# Reading the interface of a minibinder for an MmcQ/YjbR protein

A tryptophan sits on one of the target's helices, with an aspartate and an arginine close by. The target is an MmcQ/YjbR family DNA-binding protein from Actinomycetota, and its partner is a helical minibinder of 93 residues.

Target sequence: MPAASGAPVEVPTDVLQRISALCLALPEVTVRVDEARIDGRSTAHSFDVRKRSFCLLVAVRKVSGEPSPLVVVRADLAERAALLEVGHPYFAPRAGRDRIGVRLTGDTDWEEIRDLLTDSYWRVAPKKLAARLVQPPDTHQGHDTSPPA

Starting binder: MERRYTFGEVVRGLLRQQRQAARRAWFEGGFSREDIALFRELSGEELARILAEHREVVAERGGLSEEEAARFLRLFAEEAERAAAVVERLRRR

Here is the predicted structure of the unmutated complex.
Amino acid sequence: MPAASGAPVEVPTDVLQRISALCLALPEVTVRVDEARIDGRSTAHSFDVRKRSFCLLVAVRKVSGEPSPLVVVRADLAERAALLEVGHPYFAPRAGRDRIGVRLTGDTDWEEIRDLLTDSYWRVAPKKLAARLVQPPDTHQGHDTSPPA
Amino acid sequence: MERRYTFGEVVRGLLRQQRQAARRAWFEGGFSREDIALFRELSGEELARILAEHREVVAERGGLSEEEAARFLRLFAEEAERAAAVVERLRRR
């Protein structure tokens, strides 16, 4: 292969914006941007709370050459097993058995992604920060258009 | 026109229920995070058992009817209630 080792594969902008908005809505989340080696070079965004990662966002290159974004989040063994039995979009990440990978595509259920990210955060956040997750984000209001009167 | 639910749609619905139940137990019920971890482990074992028993039906029919999906949701809700009761009993000792 000629010098095809140029810039790392980037997460598509719209996906990056969506995942960032969901993660940064949670208390005290910070972002680390690094290079990851996943079938080549990729730009990885790690979302942390108090130095503990709860979401890894990265894109890998498909055979077609297009970037294929994915997230890796925390999950217990039973949840992981159930999701892996579903197949697409879930996969077993190399990072361990307490995580689940999700490929992000045009058919992604973003309500589910929000739930997965929130739950992953909840698993690693200090108790005091996790306690601040006392009600759903504004997405609940978007589903219910009947204001209280 | 009758909608069919894929196995994946059912699994995701059940897990969403579990996550919502866990957040309510923490928010409204005063469960600690450790209690909720035990709840998830217990209800997750039952979830796995339920799904394994019904996977063949889903594969054979190409999906579940709305009534069949609702029945899975009710079955898991009962098991989740049992798990919560076990956790509640243990933490009161």

All structures here are modelled, and each mutation's effect is inferred from a calculation on the predicted interface rather than measured. Every variant is made from the best design so far, the incumbent, and its mutations carry forward only if predicted binding improves.

## 1. R33W and L51F

What follows from putting two aromatic residues into binder helix 2?

Prediction: Computed affinity falls sharply. Binder Arg33 hydrogen-bonds to the backbone of target Trp122 and Ala125. Tryptophan lies against target Trp122, Lys127 and Ala130 but loses those bonds, while Phe51 presses closer to target Ala82. The added packing apparently cannot replace the polar anchor, though either mutation could be responsible.

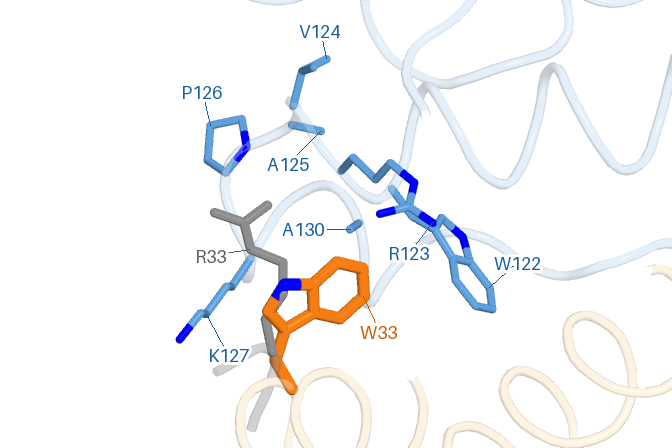
R33W near target Trp122 and Ala125, with the old side chain gray, the new one orange and target residues blue. Here and below, any dashes link polar atoms that lie close in one sampled model; a bond that most other predictions lack is treated as absent in the text.

## 2. F7H, V11L and R33L

How does the binder respond to these changes in its first two helices?

Prediction: It is expected to bind more weakly. Binder Phe7 covers target Glu85 and Val86, whereas histidine keeps only Glu85. Leu11 trades target Ala82 for Glu85, Leu33 cannot make arginine's hydrogen bonds, and the pose shifts. The individual costs cannot be separated.

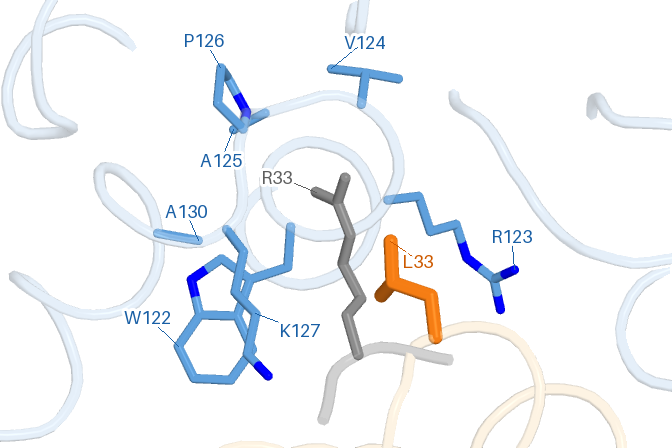
R33L beside target Trp122 and Ala125.

## 3. F27N, E41R and R49K

What if a phenylalanine turns polar and two charged residues are swapped?

Prediction: The calculation favors this variant, which becomes the incumbent. Binder Phe27, in helix 1, rests on target Val134, while asparagine only grazes Gln135. Positions 41 and 49 make no lasting target contact before or after, so the contacts do not explain the gain.

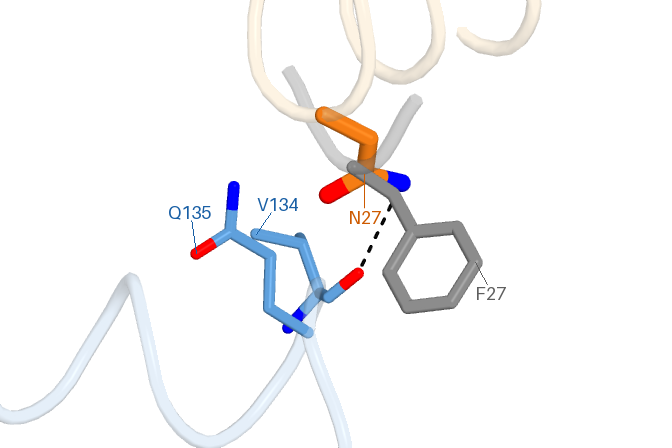
F27N beside target Val134 and Gln135.

## 4. W26V and G44E

What happens when a tryptophan shrinks and a glycine becomes acidic?

Prediction: Modelled binding is greatly reduced. Binder Trp26, in helix 1, spans target Trp122, Lys127 and Ala131, but valine reaches only Trp122. In helix 2, Glu44 touches target Ala78 and brings negative charge near Asp76 and Glu79. Lost packing and repulsion are both plausible causes.

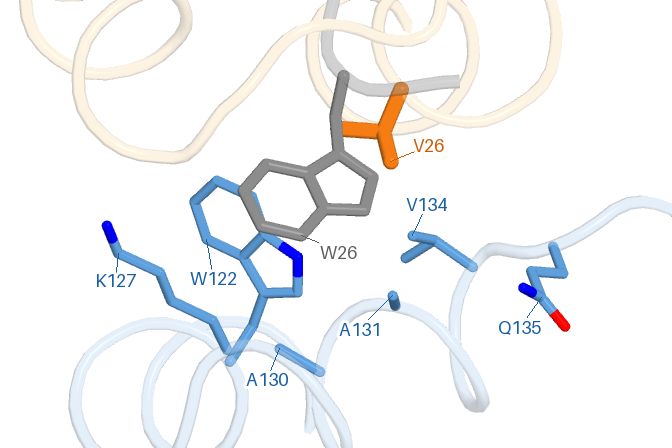
W26V with target Trp122, Lys127 and Ala131.

## 5. R33G and R40M

How does helix 2 fare without these two arginines?

Prediction: The variant is strongly disfavored by the calculation. Binder Gly33 has no side chain to bond with the target backbone, Met40 gives up a salt bridge to target Asp119, and the pose moves. A third setback involving Arg33 suggests that its hydrogen bonds matter.

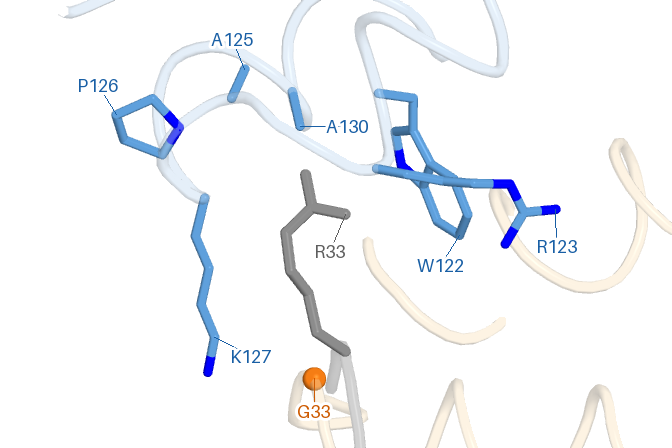
R33G near target Trp122, Ala125 and Lys127.

## 6. Q18R and R23Y

What comes of adding an arginine to helix 1 and replacing another with tyrosine?

Prediction: Computed affinity rises, and both mutations join the incumbent. Binder Gln18 has no steady partner, but arginine forms a salt bridge with target Asp76, despite the nearby positive charge of target Arg123. Binder Arg23 only brushes the target, whereas tyrosine lays its ring against target Trp122, Pro136 and Pro137. Either new interaction could supply the gain.

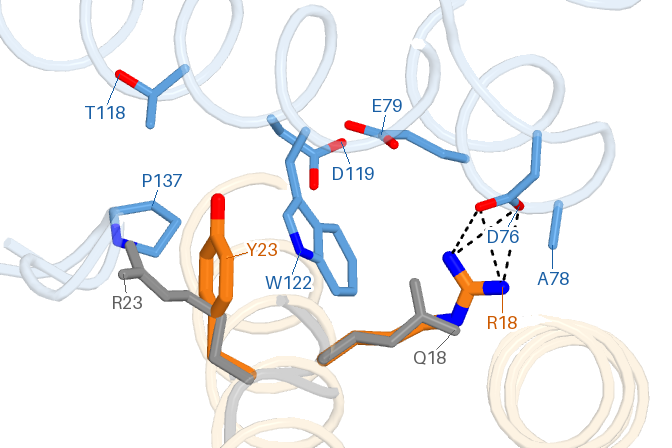
Q18R and R23Y with target Asp76, Trp122 and Pro137, the old binder laid onto the new pose.

## 7. R40L and L73E

What if helix 2 gains a leucine while helix 3 loses one?

Prediction: Expected binding is essentially unchanged. Binder Arg40 lies against target Trp122 and the like-charged Arg123; leucine removes that charge and touches target Asp76 instead. Glu73 loses leucine's contact with target Pro148. A benefit and a cost may cancel.

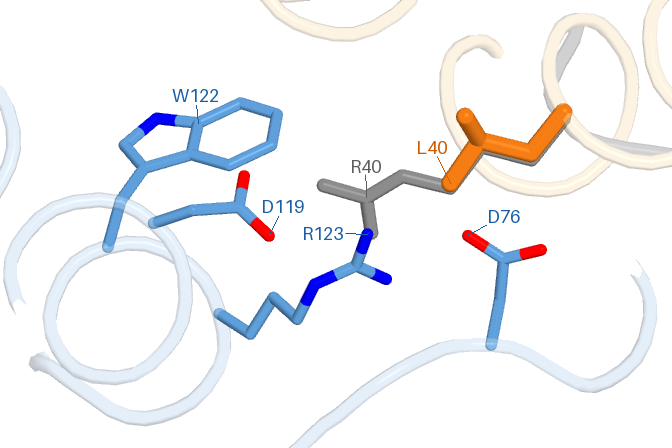
R40L among target Asp76, Trp122 and Arg123.

## 8. R18Y and R55W

What is the effect of exchanging these arginines for aromatic residues?

Prediction: The binder is predicted to bind much more weakly. Its Tyr18 touches and hydrogen-bonds to target Asp76 but cannot form a salt bridge. Trp55, in helix 2, loses the bridge to target Glu85 and finds no replacement. These acidic sites seem to prefer positive partners.

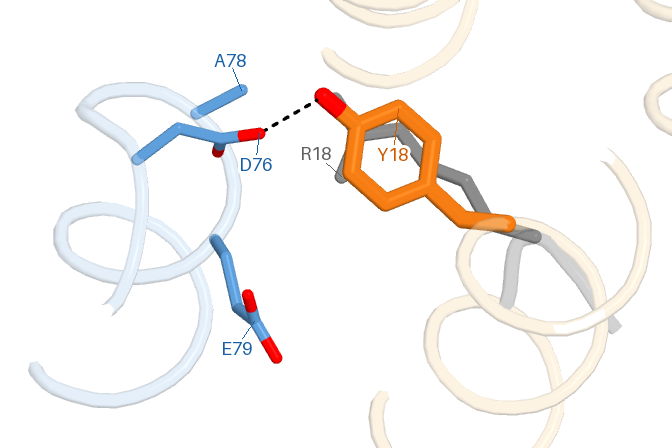
R18Y near target Asp76 and Glu79.

## 9. R18Y and Q20Y

How does the same tyrosine fare alongside a second one in helix 1?

Prediction: Modelled affinity falls. Binder Tyr18 again trades the salt bridge with target Asp76 for a hydrogen bond. Tyr20 rests on target Pro136, giving up glutamine's hydrogen bond to Asp138. R18Y is common to both setbacks, which implicates it without isolating it.

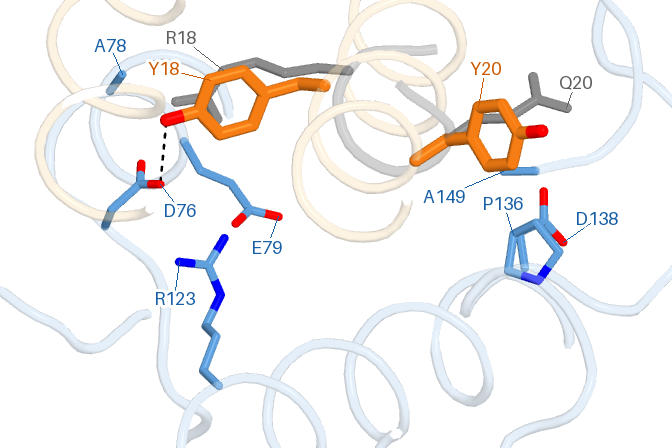
R18Y and Q20Y with target Asp76, Pro136 and Asp138.

## 10. V10I and R40K

What do two conservative substitutions do?

Prediction: The calculation shows no clear preference. Binder position 10 has no steady target contact with either side chain. Lys40 forms a salt bridge with target Asp76 but remains close to target Arg123, where repulsion may offset the attraction.

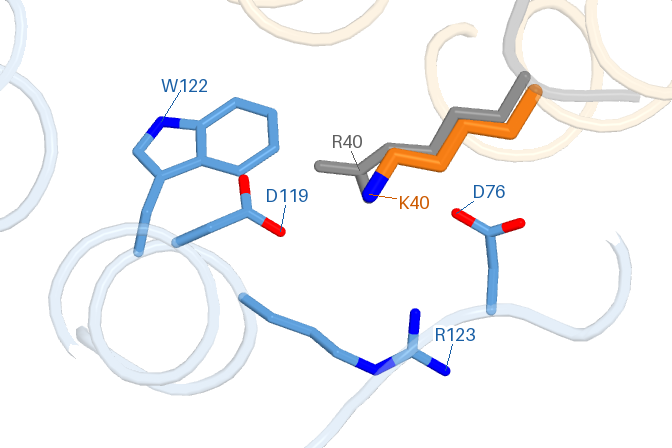
R40K near target Asp76 and Arg123.

## 11. Y5F and F7L

What happens when two side chains near the binder's N terminus are trimmed?

Prediction: Computed binding is sharply reduced. Binder Leu7 only skims target Val86, where phenylalanine covers both Glu85 and Val86. Phe5 loses tyrosine's faint contact with target Pro148, and the pose shifts. The ring at position 7 is the likelier loss, since histidine also covers less and appears in a disfavored variant.

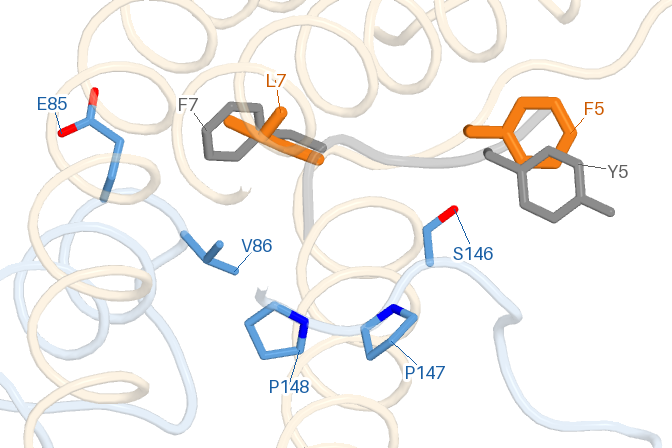
Y5F and F7L with target Glu85, Val86 and Pro148.

## 12. R19N and R40M

What if two arginines at the interface become neutral?

Prediction: Expected affinity holds about level. Binder Arg19 forms a salt bridge with target Glu79; in a shifted pose, asparagine hydrogen-bonds to target Glu79, Asp119 and Arg123, perhaps compensating. Met40 moves to target Asp76. Its tolerance here points toward R33G as the main cost in variant 5.

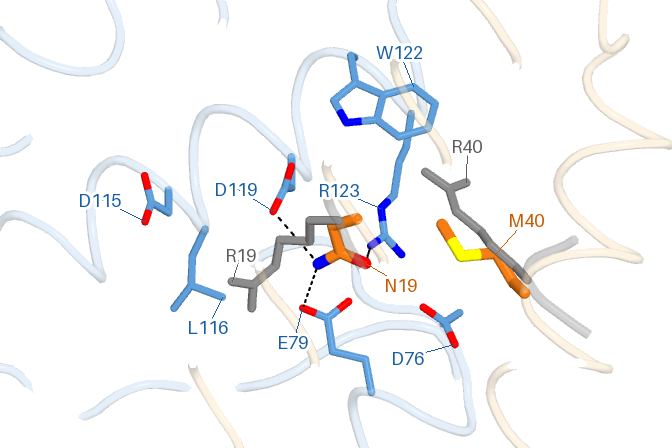
R19N and R40M among target Asp76, Glu79, Asp119 and Arg123.

## 13. R16W and E66Q

How does the design respond to losing one charge of each sign?

Prediction: Modelled binding is largely unaffected. Binder Trp16, in helix 1, merely brushes target Asp115, with which arginine forms a salt bridge. Position 66, in helix 3, has no steady contact either way. This bridge appears dispensable.

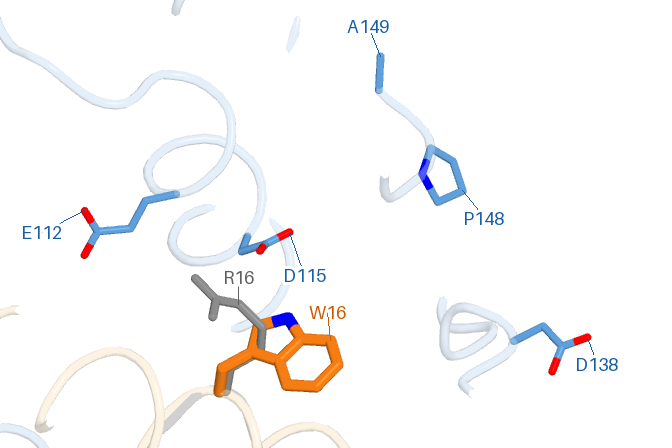
R16W near target Glu112 and Asp115.

## 14. R40L and H54M

What results from pairing Leu40 with a methionine further along helix 2?

Prediction: The variant is predicted to bind more tightly and becomes the incumbent. Binder Leu40 again touches target Asp76 and removes a positive charge beside Arg123. Position 54 has no steady contact before or after, but binder Ala69 and Ala70 now settle against target Pro147. Unlike variant 7, this one keeps Leu73, which may let relief from repulsion show; an indirect effect of Met54 is also possible.

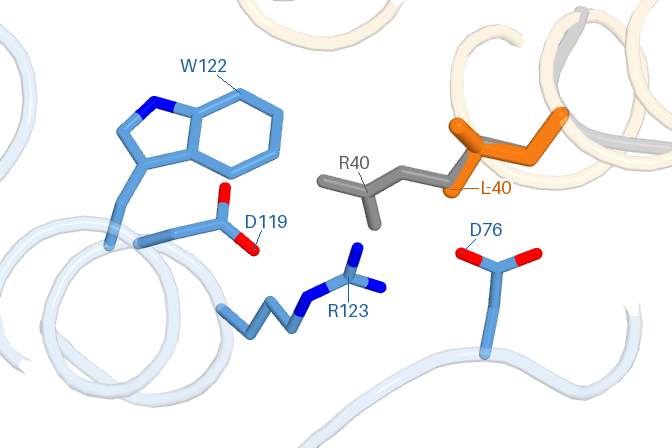
R40L with target Asp76, Asp119 and Arg123.

## 15. E28D, L40V and E81K

What follows from shortening two side chains and reversing a charge?

Prediction: Computed affinity stays about the same. Binder Val40 still reaches target Asp76, so a smaller nonpolar group seems sufficient. Position 28 has no steady partner, and Lys81 loses only a glancing contact with target His143.

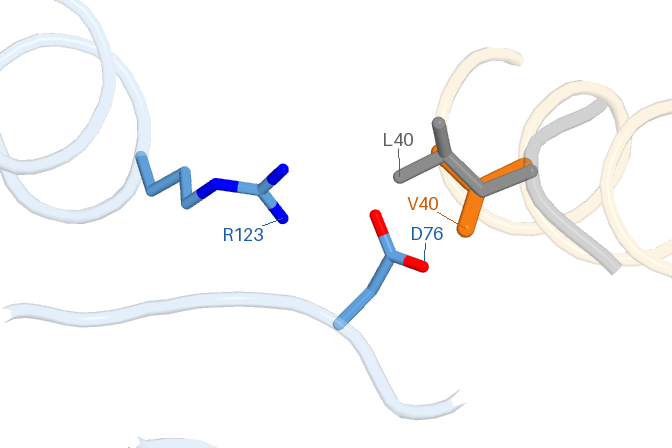
L40V near target Asp76 and Arg123.

## 16. Y23N and N27K

What if helix 1 gives up a tyrosine and gains a lysine one turn away?

Prediction: The calculation neither favors nor disfavors the pair. Binder Asn23 loses tyrosine's hydrogen bond to target Asp119 and its packing with Trp122 and Val134. Lys27, however, lies against target Leu133 and hydrogen-bonds to its backbone. That may compensate, or Tyr23 may matter less than its contacts suggest.

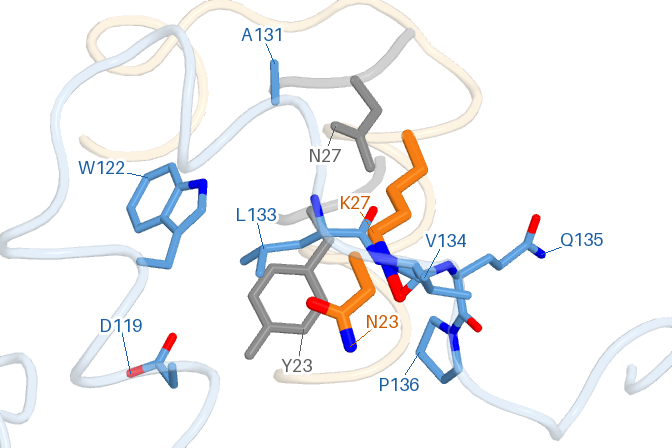
Y23N and N27K with target Asp119, Trp122, Leu133 and Val134.

## 17. F7V and R19T

How does helix 1 fare with two short, branched side chains?

Prediction: Expected binding is reduced. Binder Val7 no longer holds target Glu85 or Val86, and the binder adopts a different pose. Thr19 loses the bridge to target Glu79, instead touching Asp115 and hydrogen-bonding to Asp119. Given the other variants at position 7, losing the ring is the likelier cause.

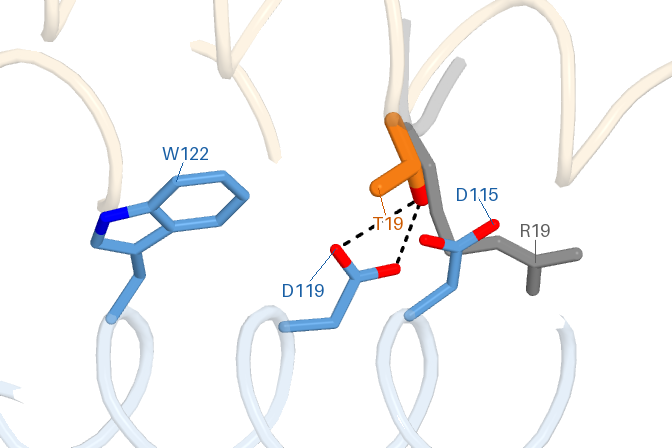
R19T near target Asp115 and Asp119, the old binder laid onto the new pose.

## 18. E28R, R33K and L51V

What happens with lysine at position 33, a charge reversal and a smaller aliphatic residue?

Prediction: Modelled affinity is effectively unchanged. Binder Lys33 keeps the hydrogen bond to the backbone of target Ala125, though not that to Trp122. Val51 loosens contact with target Ala82, and Arg28 finds no steady partner. A long, positive hydrogen-bond donor appears to suffice at position 33.

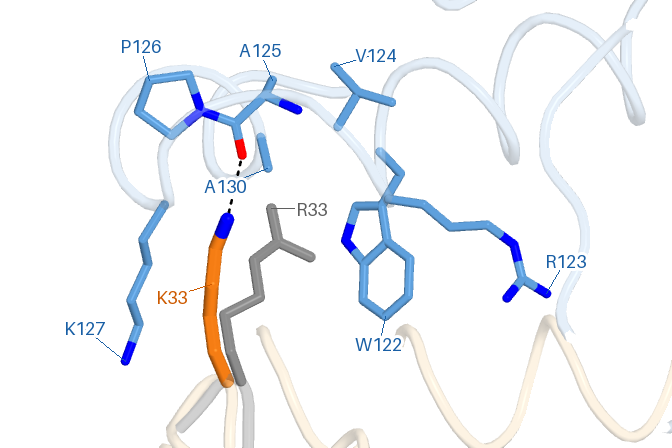
R33K beside target Trp122 and Ala125.

## What the target wants from a binder

The best design is variant 14, which carries Q18R, R23Y, F27N, R40L, E41R, R49K and H54M. It is predicted to bind much more tightly than the start, with a confidently modelled interface.

Final binder: MERRYTFGEVVRGLLRQRRQAAYRAWNEGGFSREDIALFLRLSGEELAKILAEMREVVAERGGLSEEEAARFLRLFAEEAERAAAVVERLRRR

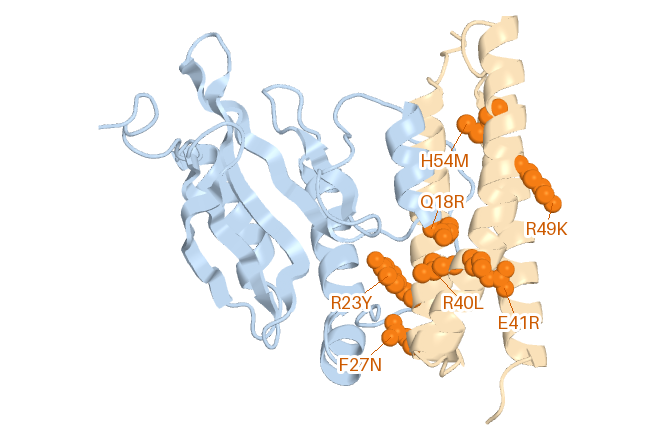
The final complex, with the target pale blue, the binder pale orange and side chains that differ from the start as orange spheres.

Every variant combines mutations, so the preferences at single positions are inferences. The predictions favor phenylalanine at binder position 7, over target Glu85 and Val86, with binder Val11 and Leu15 continuing the nonpolar contact around target Ala82. Near target Trp122, they favor tryptophan at binder position 26 and arginine or lysine at 33 to bond with the backbone. Tyrosine fits at 23 but is replaceable when position 27 is lysine.

Binder arginines at 18 and 55 suit target Asp76 and Glu85, while those at 16 and 19 appear less necessary. Leucine or valine suits binder position 40, near target Arg123.

The calculation argues against shrinking binder Phe7 or Trp26, removing the positive donor at 33, making positions 18 and 55 aromatic, or placing an acid at 44 beside target Asp76 and Glu79.